# Interface mutations in a minibinder against tubulin-folding cofactor B

A loop phenylalanine, just ahead of a strand, marks the site studied here on bovine tubulin-folding cofactor B. The binder is a 73-residue miniprotein. All structures and binding outcomes below are computational predictions, and none has been measured.

Target sequence: MEVTGLSAPTVNVFISSSLNSFRSQKRYSRSLTVAEFKCKLQLVVGSPASCMELELYGPDDKFCCKLDQDDALLGSYPVDDGCRIHVIDHSGARLGEYEDISKVEKYEISQEAYEQRQDSIRSFLKRNKLGRFNEEERAQQEAENSQRLIEEEAQASTIPVGSRCEVRTPGQPPRRGTVMYVGLTDFKPGYWIGIRYDEPLGKNDGSVNGKRYFECQAKYGAFVKPSVVTVGDFPEEDYGLDEM

Starting binder: MPRYYIDVNGNPVMRELIEKLKEEYRELKREYPGLAIFQIQNIIDRRFGLEEYDFEVNDDEDPLEIRMYRKLR

Here is the predicted structure of the unmutated complex.
Amino acid sequence: MEVTGLSAPTVNVFISSSLNSFRSQKRYSRSLTVAEFKCKLQLVVGSPASCMELELYGPDDKFCCKLDQDDALLGSYPVDDGCRIHVIDHSGARLGEYEDISKVEKYEISQEAYEQRQDSIRSFLKRNKLGRFNEEERAQQEAENSQRLIEEEAQASTIPVGSRCEVRTPGQPPRRGTVMYVGLTDFKPGYWIGIRYDEPLGKNDGSVNGKRYFECQAKYGAFVKPSVVTVGDFPEEDYGLDEM
Amino acid sequence: MPRYYIDVNGNPVMRELIEKLKEEYRELKREYPGLAIFQIQNIIDRRFGLEEYDFEVNDDEDPLEIRMYRKLR
């Protein structure tokens, strides 16, 4: 512990609390007793002075000591600029309890002005996608989209137009057909495989929204993702069921 | 303590948000003079869904200073 007779009369410290993750930078006189210091800390952390235990951390964030002598001067501890005073609240309060303003005396204000201020901030946050839609979430979505496109392109590159194929989708039996289109489309993002099924198991005639990608009979054409298409020796099967 | 956050105070959109939050802080202090700094910060945090940010508030000076940092996830 270092005691100096030439220390500045005040010290600039960070204040933190066991009840939240906030910090506040404050300047205090080294001549305060610890008891007086605790009273001033009530205005920062909201905890009652009688319920506080104070810990001193150095600028390197290492624990130094407790400020446990209420009659001692703050300056008698190794408190320097950049140290952190951590307040441990022993009142039994739970995290967030002190923000209940229903018990705090309120001066009269216009309810309409209050609501307009609230709406202005919320509108700003929504316009700029702050809070729920931060930069990290947006970057993650963009990276996922890019990776998905790369994977689809790679899969599509293994599927030649004219190939016989089998399409397997969850909840449906395998369906055989011929690959008629491979590439990007206007109706949905990413790579698509246009299939002419051997049976009327499709949804289109090779066109979607007026744009033609290939030609087939109505209800024989479909567009599927490359991931559900397997190219190989899939000859057209005879499904000559006994239809009466 | 070493900071485990992203400093966003240089971002123009965040600077505009900070100015709005300063006004909200001043109004809450005016409406409820007995609230401590951390109590006001908690109120703002929960009202506006800003829990992913930490605030550093210095209200000893004129003008009020608020700095914001985004928590690492």

That phenylalanine is target F22. In the starting model, binder helix 2 meets it with F38, Q41 and N42, while binder strand 2 runs beside target S21 and S24. Binder helix 1 lies along target R117, I121 and F124. Each candidate is made from the best design so far and compared with it.

## 1. M1F and E16K

Set against the starting design, the M1F and E16K candidate shows inferior predicted binding. Beforehand, the binder's terminal M1 touches target D61, and E16 in helix 1 rests on target F124. The candidate has no reliable pose, so contacts cannot assign the loss to either mutation. Neither is kept.

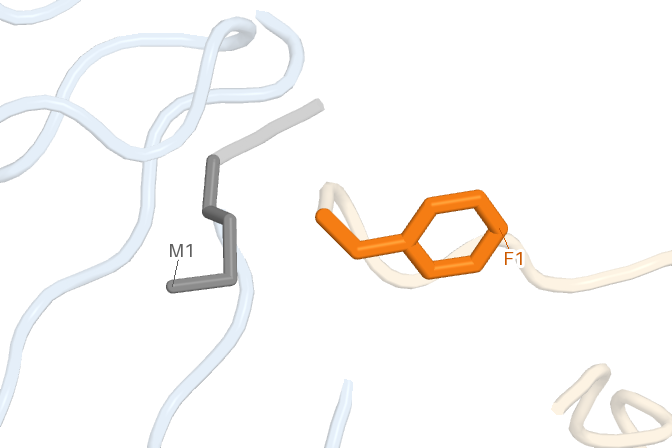
M1F, with the old side chain in gray laid onto the new pose in orange; no target residue (otherwise blue) is near enough to draw. The close-ups each come from a single predicted structure, whose polar contacts are dashed; the text counts only contacts that most of the models share.

## 2. E52N and R70N

According to the prediction, E52N and R70N make the binder no better or worse at holding the target. Binder loop residue 52 trades a hydrogen bond to target N134 for contacts with target K26 and R27. In binder strand 3, previously unengaged position 70 now hydrogen-bonds to target K26. These contacts belong to a different pose with no apparent advantage, and the starting design stays.

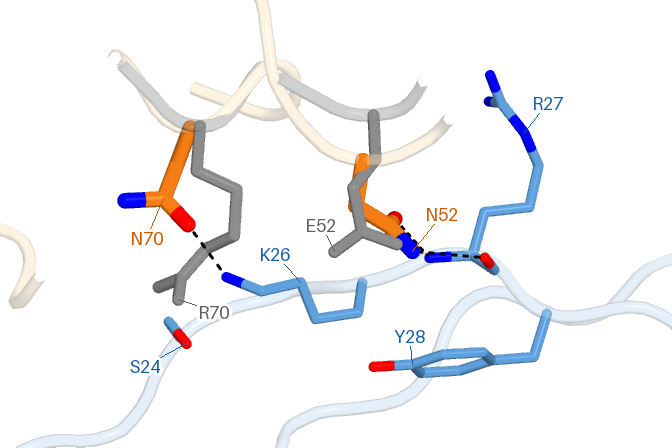
E52N and R70N near target S24, K26, R27 and Y28, with the old binder laid onto the new pose.

## 3. E24Q and N58Y

With E24Q and N58Y, the binder is expected to bind less avidly. E24 in helix 1 forms a salt bridge with target R117 and a hydrogen bond to target Q118, whereas N58 in strand 2 only grazes target Q25. Losing the charge pair is a plausible cause, but the mutations come together and the new pose is uncertain. Both are dropped.

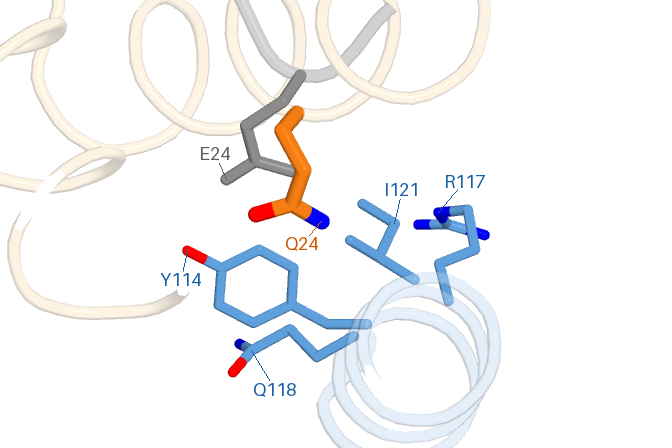
E24Q beside target Y114, R117, Q118 and I121.

## 4. F38L and Q41M

F38L and Q41M, both in helix 2, produce tighter predicted binding. Leucine covers less of the target than phenylalanine but keeps target F22, R23 and V45, along with the backbone hydrogen bond to target V44. Methionine, like glutamine before it, lies on target F22, and its nonpolar chain may suit the ring better. Binder A36 and I37 also gain packing. Neither mutation is isolated, and both are carried forward.

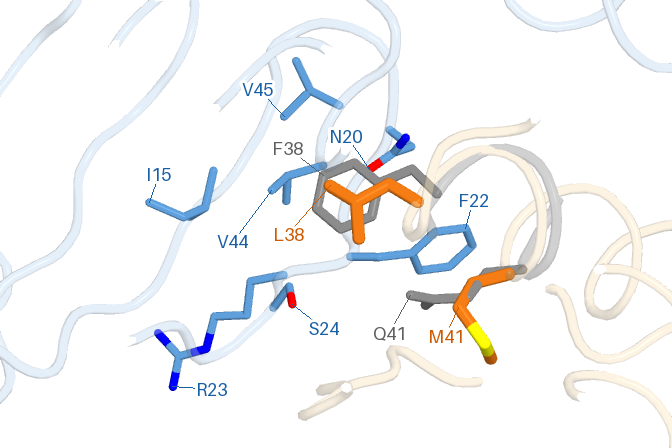
F38L and Q41M among target F22, R23, S24, V44 and V45.

## 5. K20M and L38F

The predicted affinity conferred by K20M and L38F probably trails that of the best design so far. In helix 1, methionine gives up lysine's hydrogen bond to target S120 and leans on target S120, I121 and F124. The restored binder F38 touches target N20, F22 and V45 but lacks the backbone bond to target V44. Either missing bond could matter, and the candidate is set aside.

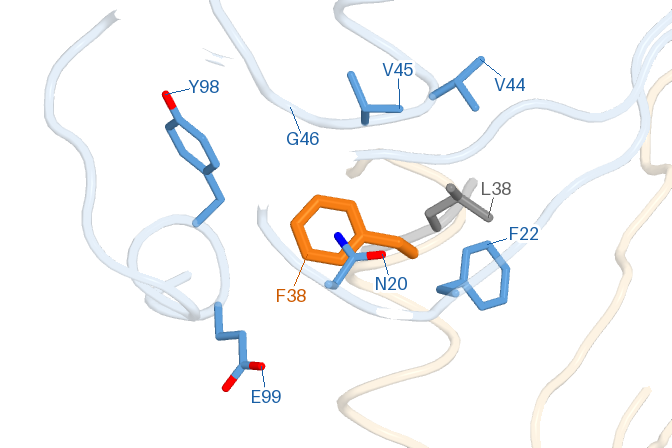
L38F with target N20, F22, V44, V45 and Y98.

## 6. E16K and L38F

The expectation is that E16K with L38F strengthens binding. Binder K16 rests on target F124, as glutamate does. This time F38 keeps the backbone bond to target V44 and spreads across target S16, S17, F22 to S24, V44 and V45. That broad fit may outweigh lost contacts at binder A36, I37 and V57. Each mutation also appears in an earlier, less successful pair, so context seems to matter. Both are kept, alongside M41.

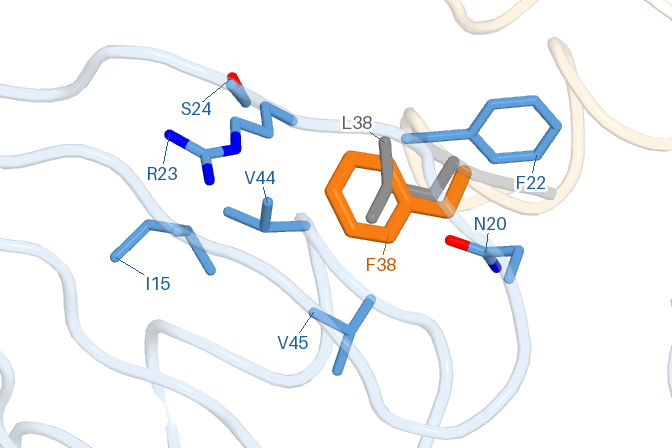
L38F with target I15, F22, R23, S24, V44 and V45.

## 7. F38Y and R47E

Against the best design so far, the F38Y and R47E candidate is far inferior in predicted binding. Tyrosine adds a hydroxyl to the closely surrounded ring at binder position 38. Further along helix 2, glutamate reverses the charge of R47, which hydrogen-bonds to target Y114. Either change could disturb the fit, but no dependable pose emerges to distinguish them. Both are discarded.

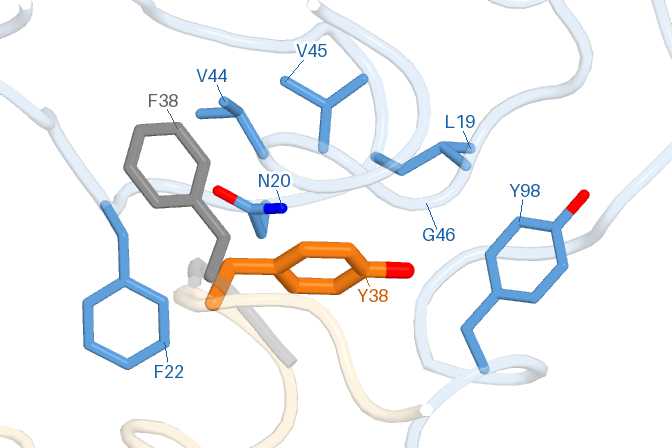
F38Y near target N20, F22, V44, V45 and Y98.

## 8. P2H and F48W

According to the prediction, P2H and F48W make the binder much worse at holding the target. Near the binder's N-terminus, P2 only brushes target D61, while F48 in helix 2 nests against target Q118, I121 and R122. Tryptophan may be too bulky there, although the candidate cannot be placed with confidence. Neither mutation is retained.

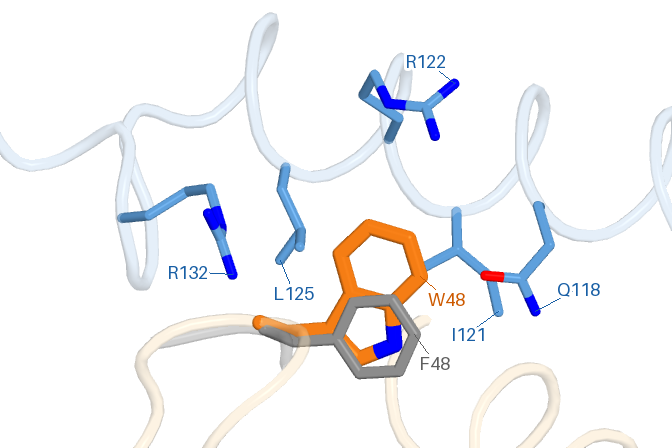
F48W near target Q118, I121, R122 and L125, with the old binder laid onto the new pose.

## 9. F48V and V57N

With F48V and V57N, the binder is predicted to bind far less avidly, and its pose is unresolved. Valine probably cannot span the surface that F48 covers, and it is a poor helix former. Binder V57 in strand 2 bonds through its backbone to target R23 and S24, a pairing that asparagine might unsettle. Both larger and smaller residues at 48 thus accompany losses, though never alone. The pair is dropped.

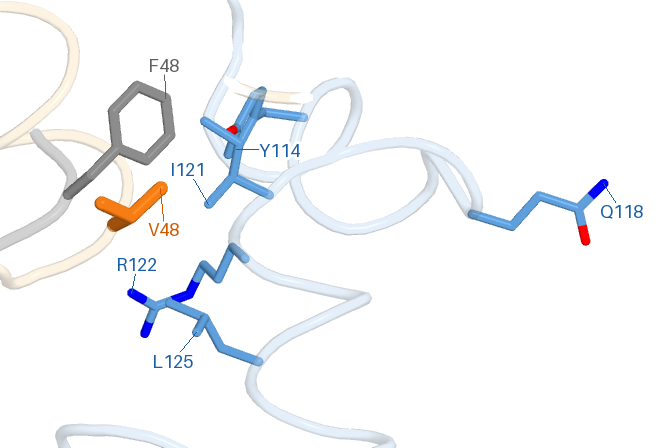
F48V beside target Y114, Q118, I121, R122 and L125.

## 10. R3Q and L35F

R3Q and L35F produce much looser predicted binding and are not kept. Both replace binder loop residues with marginal contacts, R3 with target S21 and L35 with target Y98 and I101. No credible pose results, and such slight contacts do not explain so large a loss.

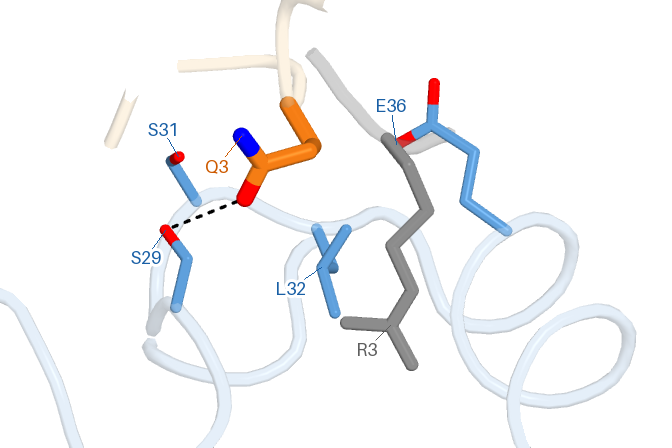
R3Q near target S29, S31, L32 and E36, with the old binder laid onto the new pose.

## 11. N42S

The predicted affinity conferred by N42S exceeds that of the best design so far. In helix 2, asparagine presses on target F22, whereas serine only skims target N20, F22 and Y98. Binder E56 gains a salt bridge with target R23, and binder N58 a hydrogen bond to the backbone of target Q25. The smaller side chain may let strand 2 settle closer to the target. As the only change, N42S earns the credit and is carried forward.

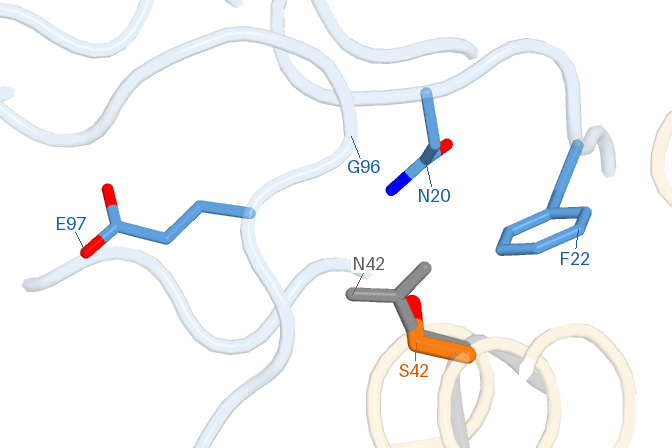
N42S beside target N20, F22, G96 and E97.

## 12. E31W and Y32N

The expectation is that E31W with Y32N greatly weakens binding. At the end of helix 1, E31 shares a backbone hydrogen bond with target Y107 and touches target I109. Binder Y32 lies on target I101, V104 and K106. Asparagine would forfeit much of that aromatic packing and tryptophan might crowd the turn, but there is no trustworthy pose to check. Both are rejected.

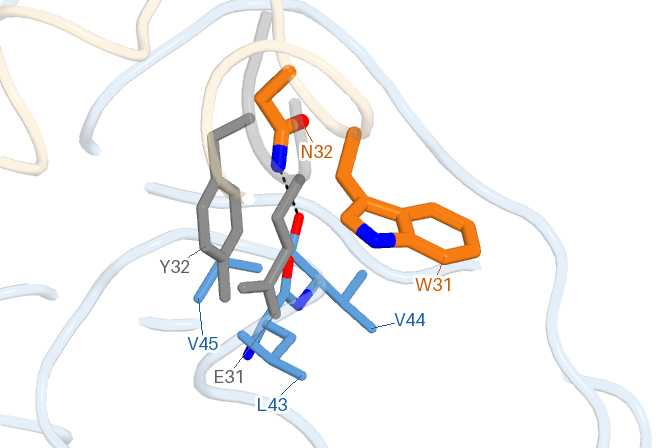
Y32N and E31W near target L43, V44 and V45, with the old binder laid onto the new pose.

## 13. D54T and N58R

Set against the best design so far, the D54T and N58R candidate shows superior predicted binding. In strand 2, D54 hydrogen-bonds to target S21; threonine keeps that bond, adds one to the same residue's backbone and packs against it. R58 lies along target Q25 in place of asparagine's hydrogen bond, while binder V57 gains a backbone bond to Q25. Threonine favors strands, so better pairing may outweigh the salt bridges lost at binder E56 and D60. Both mutations are kept.

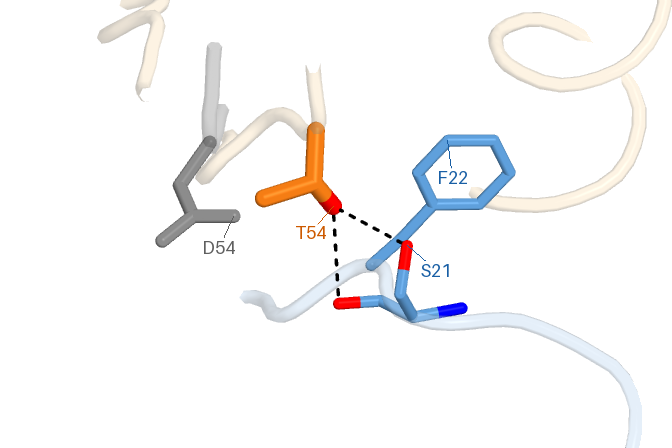
D54T beside target S21 and F22.

## 14. R47H and R58S

According to the prediction, R47H and R58S leave the binder far worse at holding the target. Binder R47 now bonds through its backbone to target R132, and binder R58 covers target Q25. Serine would reach less of that glutamine, but without a settled pose the contacts do not account for the size of the loss. Both arginines stay.

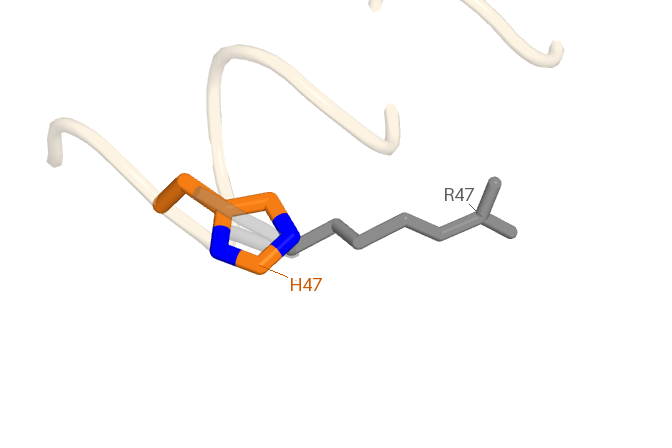
R47H, with the old binder laid onto the new pose and no target residue near enough to draw.

## 15. Y4N

With Y4N, the binder is expected to bind much as before. Neither side chain at this loop position makes lasting contact with the target, which fits the neutral result. Contacts shift elsewhere, including lost packing between binder L35 and target V104, with little net effect. Y4 is retained.

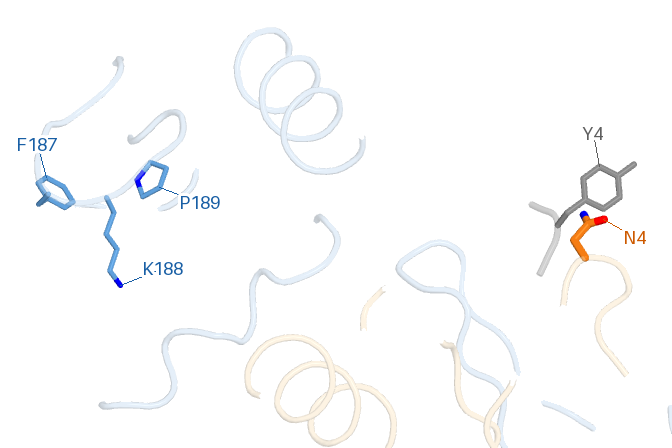
Y4N with target F187, K188 and P189.

## 16. R30V and F38G

R30V and F38G produce far looser predicted binding. R30 in helix 1 has only glancing contacts with target Y107 and I109 to lose. Binder G38 keeps the backbone bond to target V44 but none of the ring's packing, and contacts at binder E31 and Y32 also lapse. The missing side chain is the likelier cause, since leucine, which partly fills the space, is tolerated in candidate 4. Neither mutation is kept.

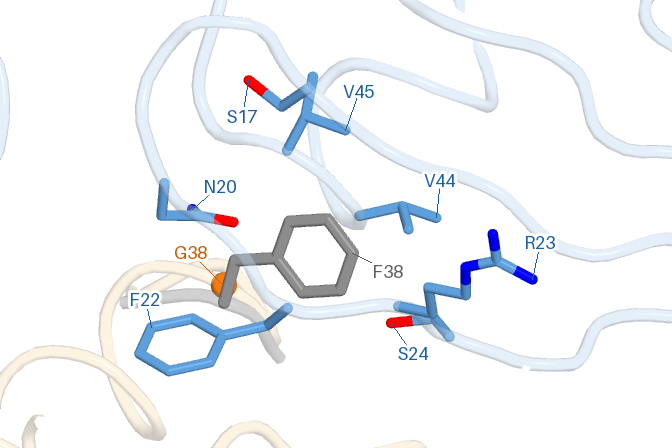
F38G among target S17, F22, R23, S24, V44 and V45.

## 17. R47E

The expectation is that R47E weakens binding. Binder position 47 exchanges its backbone bond to target R132 for packing on target Q118 and a salt bridge with target R122. However, binder E31 loses its bond to target Y107, and binder Y32 leaves target I101 and V104. The new charge pair may shift the fit at the expense of those contacts, so R47 stays. The larger loss in candidate 7 suggests an added cost from F38Y, although the backgrounds differ.

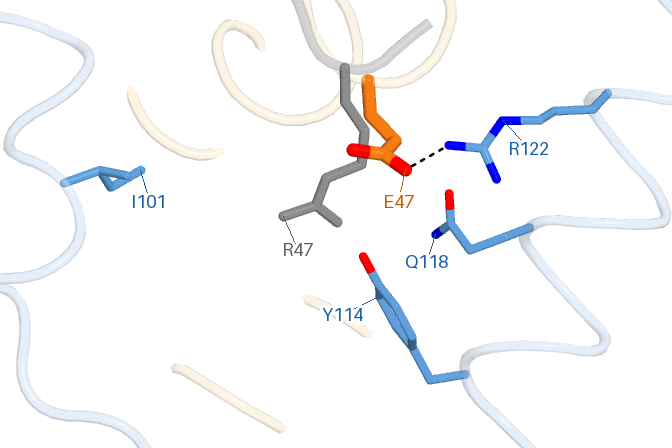
R47E near target I101, Y114, Q118 and R122.

## The resulting design

Candidate 13 is the best overall and is predicted to bind far better than the start. It carries E16K, Q41M, N42S, D54T and N58R, with phenylalanine restored at position 38.

Final binder: MPRYYIDVNGNPVMRKLIEKLKEEYRELKREYPGLAIFQIMSIIDRRFGLEEYTFEVRDDEDPLEIRMYRKLR

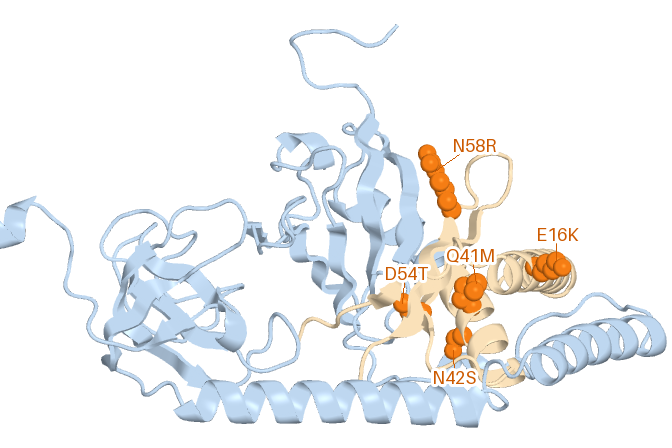
The whole final complex, with the target in pale blue, the binder in pale orange and side chains that differ from the start as orange spheres.

## What this target wants from a binder

The predictions favor a sizeable nonpolar side chain at binder position 38, against target F22 and V45. Phenylalanine can pack most broadly, and leucine is tolerated. Nearby, they favor serine over asparagine at 42, the only improvement traced to a single mutation, and accept methionine at 41. Binder strand 2 pairs with the target backbone from S21 to Q25, where T54 and R58 together are preferred.

Along the target helix, the best model places binder L17 on target F124 and L125, binder F48 on target I121 and R122, and the acidic binder E24 opposite target R117. The aromatic binder Y32 covers target I101 and V104, and arginine is preferred at binder position 47.

The predictions disfavor glutamate at 47, despite its new salt bridge. On the weaker evidence of paired mutations, they also argue against glycine or tyrosine at 38, resizing F48, neutralizing E24, enlarging L35, shortening R58, and placing asparagine at 32 or 57.